Tuning a nanobody against a Ruminococcus minor capsid protein

The target is a minor capsid protein from Ruminococcus sp., or possibly one domain of it: MAGVTITLNMAAVKERLQEAAQRAVADTAMAALKDCNYYCKQDQGQLIASSQIHSEPEKGILRWKTPYARRQYYLDAARKKPNPNARKMWAHHAASVHGAEWLLRMQTAFTKYAKER

The starting binder is a nanobody of 121 residues: EVQLVESGGGLVQAGGFLRLSCELRGSTSGPYLMAWFRQAPGKEREFVAGMNTDSLYAEFVKGRFTISRDNAKSTVYLQMSSLKPEDTAIYFCARLDLRGGSIYFGGFDYWGRGTQVTVSS

Structure prediction before any mutation:
Amino acid sequence: MAGVTITLNMAAVKERLQEAAQRAVADTAMAALKDCNYYCKQDQGQLIASSQIHSEPEKGILRWKTPYARRQYYLDAARKKPNPNARKMWAHHAASVHGAEWLLRMQTAFTKYAKER
Amino acid sequence: EVQLVESGGGLVQAGGFLRLSCELRGSTSGPYLMAWFRQAPGKEREFVAGMNTDSLYAEFVKGRFTISRDNAKSTVYLQMSSLKPEDTAIYFCARLDLRGGSIYFGGFDYWGRGTQVTVSS
């Protein structure tokens, strides 16, 4: 008896989707970092600069690292002088304002990268 | 080893009140922040309240919740009043060592398993 065999290369499809997701995460993380830093305490710029050095966009990790970052984020009052938008918990605030935008950007970027070759 | 154990969740009608407890087990050293977060189904975990010497609250709290602590019992409380259906979530206790210089989105050092709060209309 003759039959028809159909073989799908799901391994290649899976790898492409994983790569597309990682690229979409990186793009979205970079945009989110910019939105977070709009509200970040500016002082002499050490907090913002540290986030550009220590973040891992390909993993979706945004990170601020200075000797006093944790206290500045949660406890100390924000000075408005160099950045009138500065506030405590600046990344949480950015997420509340921009979260839907970040989700849409993620979805759009994933679709774009999943179609590329 | 640090452990955080939440209790006090339950079902309550809108306008009601609950008091959540978080027992800190294990040794502690240095200054730390204790906080409450919450997560509703399908939503991101969000900050509710935190305490070191002073307290701080998310804007949506609008005076309805009070964080406090009893150092003799190593316990942090969240007194919730004027509860709304929108407050329905799993509430997590968390701890952050303030001597560290690194923050990242969602990065507390220790987390409890959470306690369910359900507010019916």
């Amino acid at each position: 008896m003759a039959g028809v065999t159909i073989t799908l290369n799901m391994a290649a499809v899976k790898e492409r989707l994983q790569e597309a997701a990682q690229r979409a995460v990186a793009d979205t993380a970079m945009a989110a970092l910019k939105d977070c830093n709009y509200y970040c305490k500016q002082d002499q710029g050490q907090l913002i600069a540290s986030s550009q050095i220590h973040s891992e966009p390909e993993k979706g990790i945004l990170r601020w690292k200075t000797p006093y970052a944790r206290r500045q984020y949660y406890l100390d009052a924000a000075r408005k002088k160099p950045n009138p938008n500065a506030r405590k918990m600046w990344a949480h605030h950015a997420a509340s304002v921009h979260g839907a935008e970040w989700l849409l950007r993620m979805q759009t970027a994933f679709t774009k990268y999943a179609k590329e070759r | 080893e640090v452990q955080l154990v939440e209790s006090g969740g339950g079902l309550v009608q809108a306008g009601g009140f609950l008091r959540l407890s978080c027992e800190l087990r294990g040794s502690t050293s240095g200054p730390y922040l204790m906080a409450w977060f919450r997560q509703a189904p399908g939503k991101e975990r969000e900050f509710v309240a935190g305490m070191n010497t002073d307290s701080l609250y998310a804007e949506f709290v609008k005076g309805r919740f009070t964080i406090s602590r009893d150092n003799a019992k190593s316990t942090v409380y969240l007194q919730m009043s004027s509860l709304k259906p929108e407050d329905t979530a799993i509430y997590f206790c968390a701890r952050l060592d303030l001597r560290g210089g690194s923050i990242y989105f969602g990065g507390f050092d220790y987390w409890g398993r959470g306690t369910q709060v359900t507010v019916s209309s």

The site includes a target strand, R63 to K65, flanked by loop residues I61, L62, T66 and P67. A helix supplies A69, R70, R71, Y73, Y74 and L75, and another patch holds M89, A91, H92 and A95. Every structure and binding outcome here comes from computational prediction, with nothing measured in the lab.

At the start, the binder's CDR3 loop makes backbone hydrogen bonds with target W64 and T66 and surrounds target R70. Binder L33 in CDR1, F47 in the framework, and N52 and L56 in CDR2 together cover target Y74, L75, M89 and H92. Numbering is sequential along each chain and follows no antibody scheme. Each mutant is built on, and compared with, the best design so far, called the baseline.

Would S102E strengthen the binder's grip on the target? Yes, predicted binding improves. The CDR3 serine rests against target K65, whereas the glutamate lies against target R63 and forms a salt bridge with it. A backbone hydrogen bond to target R70 stays in place. An acid probably suits this spot because the neighbouring target side chains are positively charged. S102E enters the baseline.

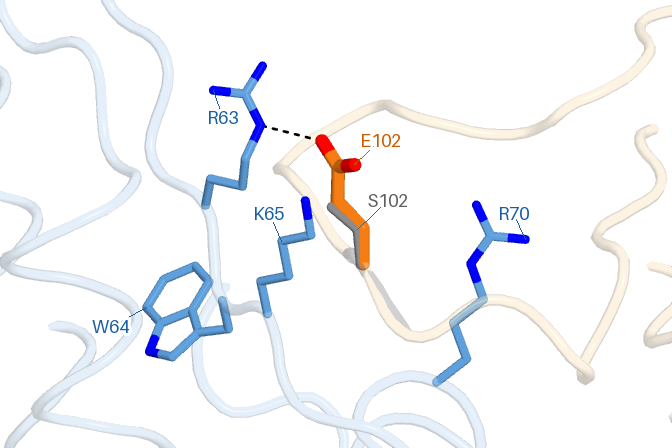
S102E with target R63, W64, K65 and R70, showing the old side chain in gray, the new one in orange and the target residues in blue. Each close-up shows one of several predicted models, with close polar atoms joined by dashes; the text goes by what most predictions agree on, which may be fewer bonds.

Does L56F+G100P+F108W outperform the baseline? No, it is predicted to bind far worse. In the baseline, binder L56 touches target Y74 and M89, F108 also meets Y74, and G100 only grazes target P67 and R70. The mutant adds bulk at two positions and stiffens CDR3 at a third. It cannot be placed reliably on the target, so its contacts are unknown, and no single change can be blamed. The baseline stands.

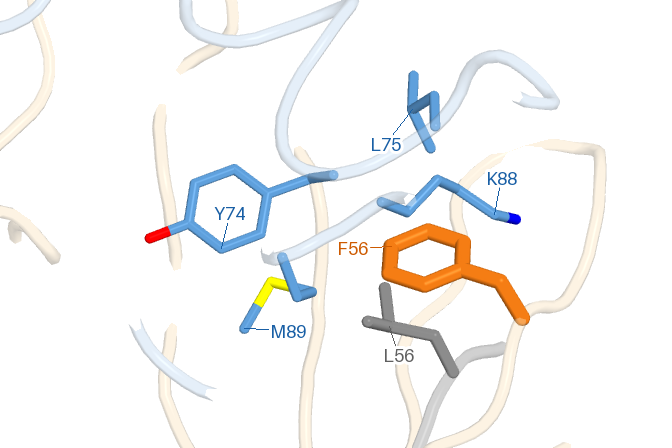
The L56F change with target Y74, L75, K88 and M89.

What does D97W do to affinity? It reduces predicted affinity and is dropped. Binder D97, in CDR3, makes a backbone hydrogen bond to target R70, and with tryptophan there the binding arrangement becomes uncertain. A backbone bond could in principle survive a side chain swap, so the small aspartate may be helping to shape the loop.

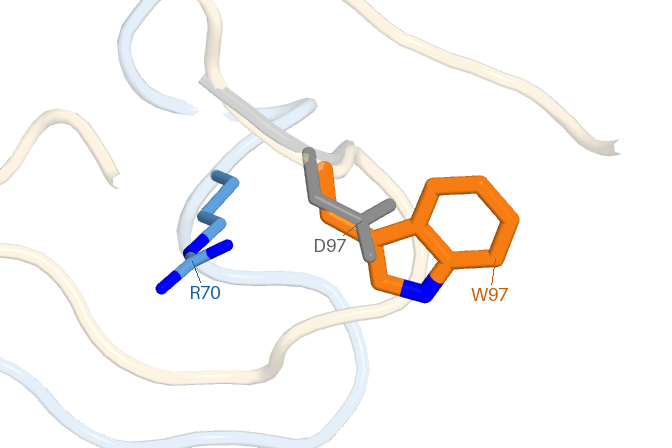
D97W with target R70.

Would L96F+D109V bind less well than the baseline? Yes, much less well in the prediction, and neither change is kept. In CDR3, L96 sits against target R70 and Y74, while D109 forms a salt bridge with R70. Valine cannot supply that charge, and phenylalanine may crowd the helix. Either could matter, but there is no dependable structure of the mutant complex to consult.

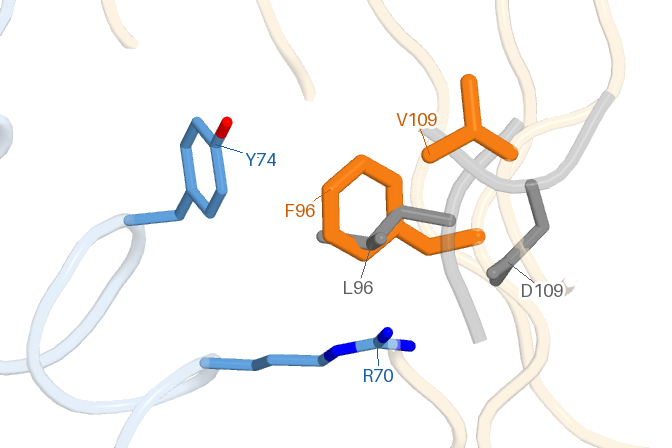
L96F+D109V laid onto the earlier design's pose, with target R70 and Y74.

Does L56I+D97Y+I103L raise binding? It doesn't; computed binding falls sharply. Binder I103 pairs its backbone with target W64 and nestles among W64, A69, R70, Y73 and Y74. The mutant alters the branching of this side chain and of binder L56, and also replaces D97. The earlier tryptophan result makes position 97 a suspect, but the changes are not separated and the new contacts are unresolved. All three are discarded.

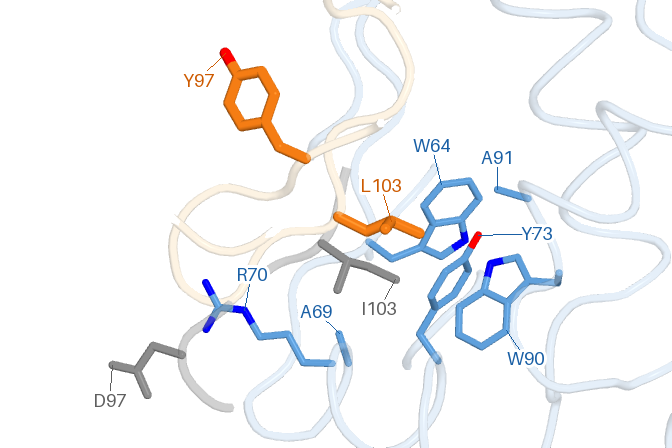
The I103L and D97Y changes with target W64, A69, R70, Y73, W90 and A91.

Does Y104T favour binding or disfavour it? The prediction favours it, and it joins the baseline. Both tyrosine and threonine at this CDR3 position lean on target R63, so the contacts do not explain the gain. One possibility is that threonine, compact and comfortable in extended backbones, fits more easily beside the target strand.

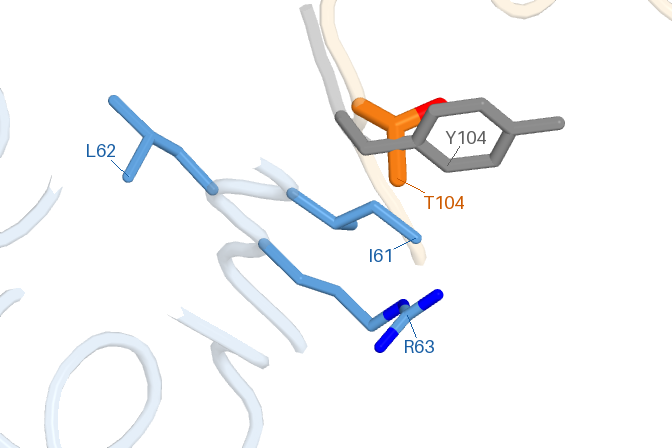
Y104T with target I61, L62 and R63.

Would N52S+I103Y tighten the grip? Yes, modelled binding is stronger, and both changes carry forward. Binder Y103 keeps the backbone bond to target W64, though it no longer packs against that residue. It still lies against the target helix and adds a hydrogen bond to Y74. In CDR2, the shorter S52 only brushes target L75, where asparagine made fuller contact.

Nearby, binder T104 trades its packing on target R63 for a hydrogen bond, and F105 gains a backbone bond with target L62. The added bonds along CDR3 plausibly account for the gain, although neither change is tested alone.

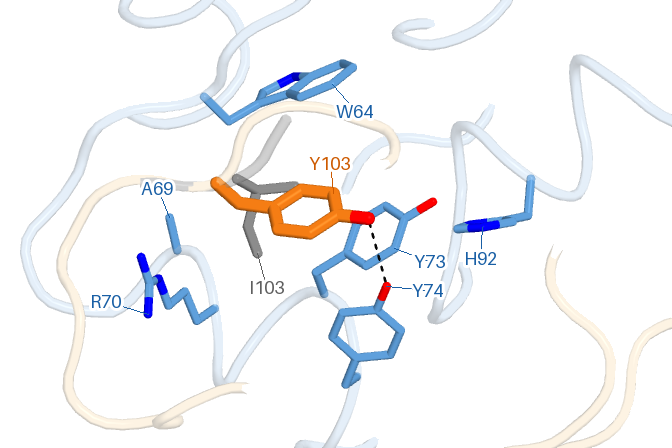
The I103Y change with target W64, A69, R70, Y73, Y74 and H92.

Is D97Q+Y103H an improvement on the baseline? No, its predicted binding is far poorer, with no trustworthy placement on the target. Histidine is shorter than tyrosine and may miss the hydrogen bond to target Y74, while glutamine removes the charge from a position bonded to target R70. Their effects cannot be told apart, and both are left behind.

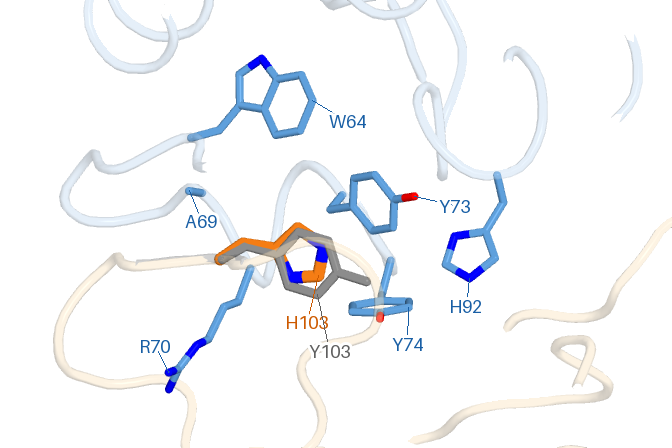
The Y103H change with target W64, A69, R70, Y73, Y74 and H92.

What happens to affinity with T104Q? Computed affinity drops a long way, so threonine stays. Glutamine still hydrogen bonds to target R63 and even adds contact with target I61, which leaves the loss unexplained by the contacts. A short, branched side chain may support this stretch of the binder better than a long, flexible one.

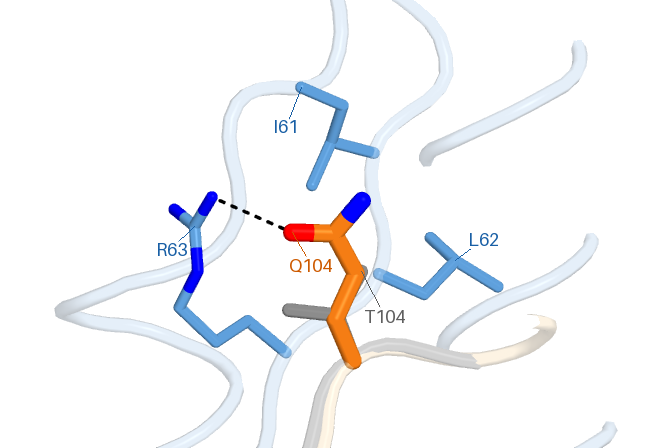
T104Q with target I61, L62 and R63.

Would L98D+G101E+T104H bind more weakly than the baseline? Yes, it is expected to bind far more weakly, and it is set aside. Binder L98 lies against target R70, R71 and L75, G101 pairs its backbone with target T66, and T104 bonds to target R63. The mutant has no clear binding arrangement. Losing leucine's greasy surface or the threonine could be responsible, and adding acids near a basic site is evidently no guarantee of a gain.

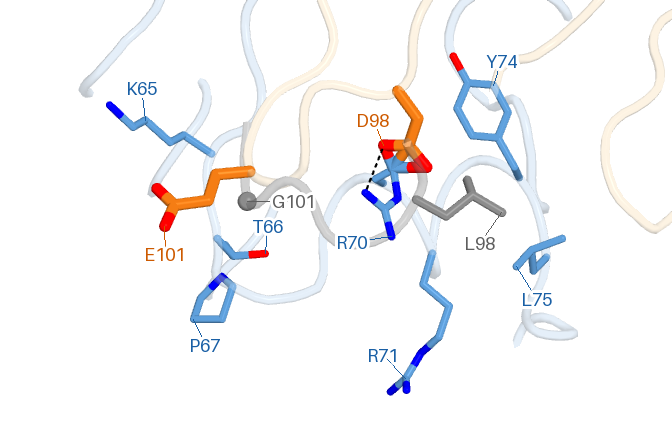
The G101E and L98D changes with target K65, T66, P67, R70, R71, Y74 and L75.

Does G101K raise binding? It doesn't; predicted binding is about level, and the baseline keeps glycine. Lysine preserves the backbone bond to target T66, while binder S52 picks up contact with target L75 and E102 with target K65. Position 101 seems to have room for a side chain, perhaps because its bond uses only the backbone.

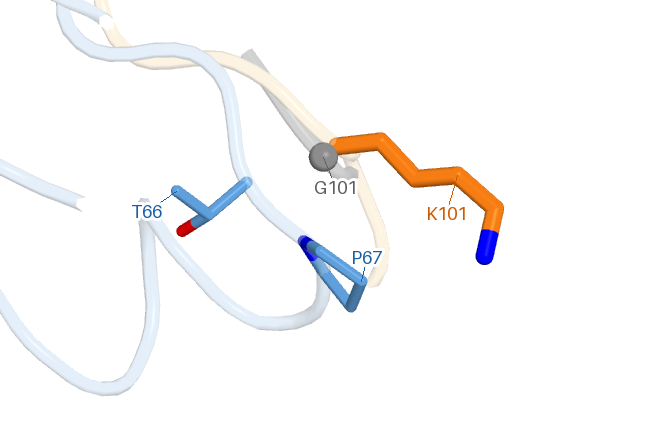
G101K with target T66 and P67.

Does F105I help binding or hinder it? It hinders predicted binding severely and is rejected. Binder F105 pairs its backbone with target L62 and rests against target A91 and H92, linking two parts of the site. With isoleucine, the complex is no longer modelled with confidence. The broad, flat ring probably provides reach that a shorter, branched side chain lacks.

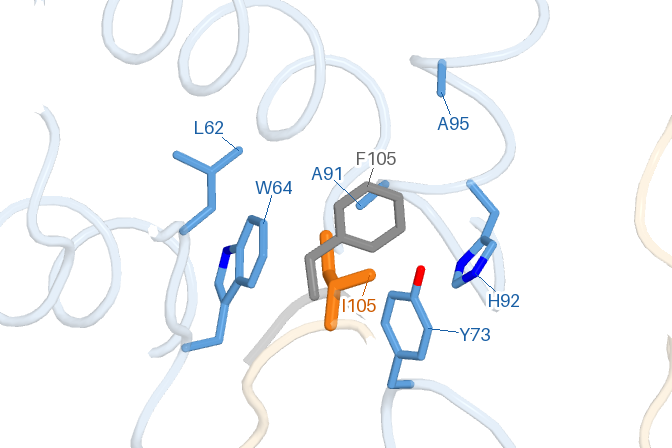
F105I with target L62, W64, Y73, A91, H92 and A95.

Would G100P+G101Q+F108W strengthen the hold on the target? Yes, computed binding improves, and this mutant becomes the baseline. Binder P100 settles against target R70, which glycine hardly reached. Q101 keeps the backbone bond to target T66 and adds contact with P67. W108 packs against target Y74 as phenylalanine did, but also hydrogen bonds to it, something tryptophan's ring NH allows. Binder E102 gains contact with target K65 too.

Proline may also steady the loop, but the credit belongs to the set. G100P and F108W both appeared in an earlier losing mutant, so a poor combination need not rule out its members.

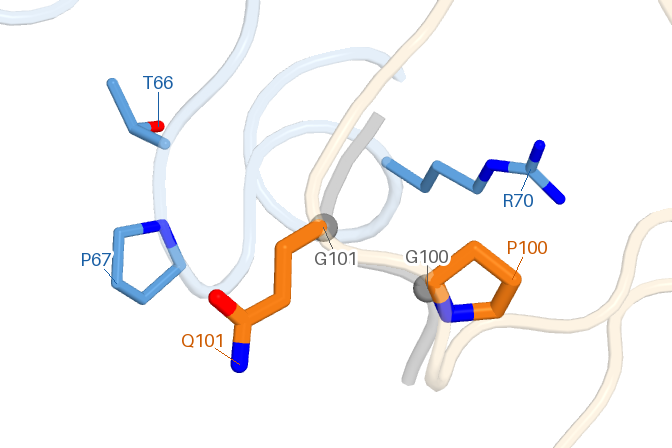
The G101Q and G100P changes with target T66, P67 and R70.

Does D97E outperform the baseline? No, it falls far short in predicted binding, and aspartate stays. Glutamate keeps the charge and adds just one carbon, yet the arrangement that includes the backbone bond to target R70 can no longer be predicted reliably. This suggests that aspartate's exact length matters and that charge alone is insufficient.

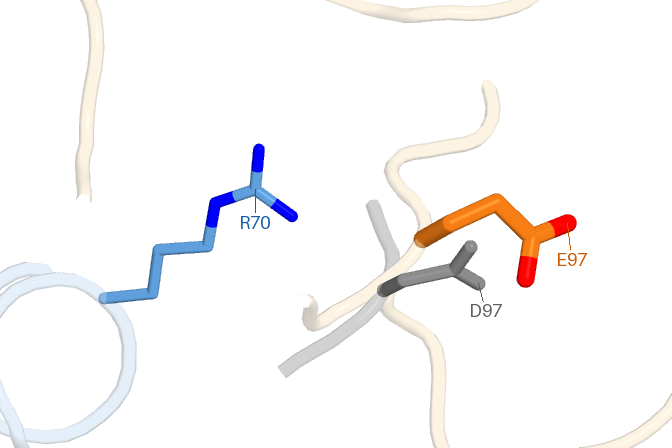
D97E with target R70.

What does L56F alone do to affinity? It raises modelled affinity and is kept. In the current baseline, this CDR2 leucine touches only target Y74, whereas phenylalanine spans Y74, L75 and M89. Binder L33 and S52 also gain contact with L75. The larger ring appears to cover this hydrophobic patch more fully.

All three changes from the losing L56F+G100P+F108W mutant are now in the baseline. The intervening changes at binder positions 52, 101, 103 and 104 presumably alter how they fit.

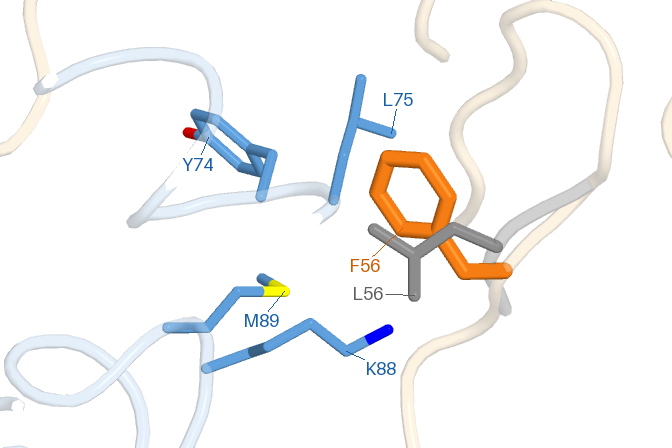
L56F with target Y74, L75, K88 and M89.

Would L96P+L98M+F105V bind less well than the baseline? Yes, far less well by prediction, so the baseline is unchanged. Binder L96 and L98 both touch target R70, L96 also meets Y74, and F105 covers target A91 and H92. The mutant's placement is too uncertain to read. Losing the ring at 105 echoes F105I, though proline could also distort the base of CDR3, and methionine's part is unknown.

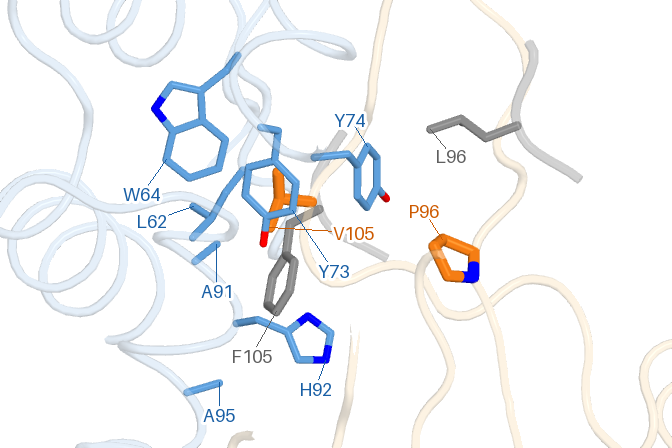
The F105V and L96P changes with target L62, W64, Y73, Y74, A91, H92 and A95.

Does T53S increase binding? It doesn't; predicted binding stays roughly where it was, and the change is not adopted. Neither residue at this CDR2 position makes consistent contact with the target, which may be why removing a methyl group matters little. Neighbouring binder S52 loses its contact with target L75 at no clear cost.

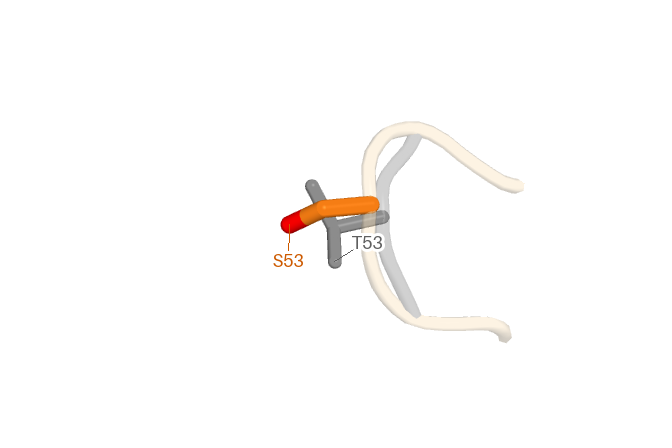
T53S, with no target residue close enough to be drawn.

The best design overall carries N52S+L56F+G100P+G101Q+S102E+I103Y+Y104T+F108W. It is predicted to bind far better than the starting nanobody, and its interface is modelled with confidence.

Its sequence is: EVQLVESGGGLVQAGGFLRLSCELRGSTSGPYLMAWFRQAPGKEREFVAGMSTDSFYAEFVKGRFTISRDNAKSTVYLQMSSLKPEDTAIYFCARLDLRPQEYTFGGWDYWGRGTQVTVSS

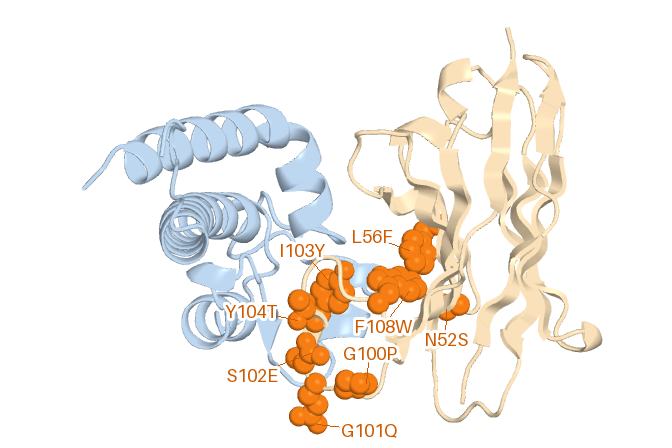
The whole final complex, with the target in pale blue, the binder in pale orange and the side chains that differ from the start as orange spheres.

Against this target, the predictions favour a CDR3 whose backbone pairs with target T66, W64 and L62 through binder positions 101, 103 and 105. Along that stretch they prefer glutamate at 102, which ends up forming salt bridges with target R63 and R70, a compact threonine at 104 beside R63, and phenylalanine at 105 against target A91 and H92. Position 101 appears more tolerant, accepting lysine alone or glutamine in combination.

Around target R70, the favoured binder keeps leucines at 96 and 98 and aspartates at 97 and 109, and adds proline at 100. Target Y74 is met by aromatic side chains that can also hydrogen bond, Y103 and W108, although these, like the proline, gain only as parts of combinations. With that CDR3 in place, phenylalanine at binder 56 suits the patch formed by target Y74, L75 and M89.

The clearest things to avoid in the binder are replacing D97, even with glutamate, trading the F105 ring for a smaller branched side chain, and putting glutamine at 104. Mutants that disturb L96, L98 or D109 also fare badly in the predictions, though always alongside other changes.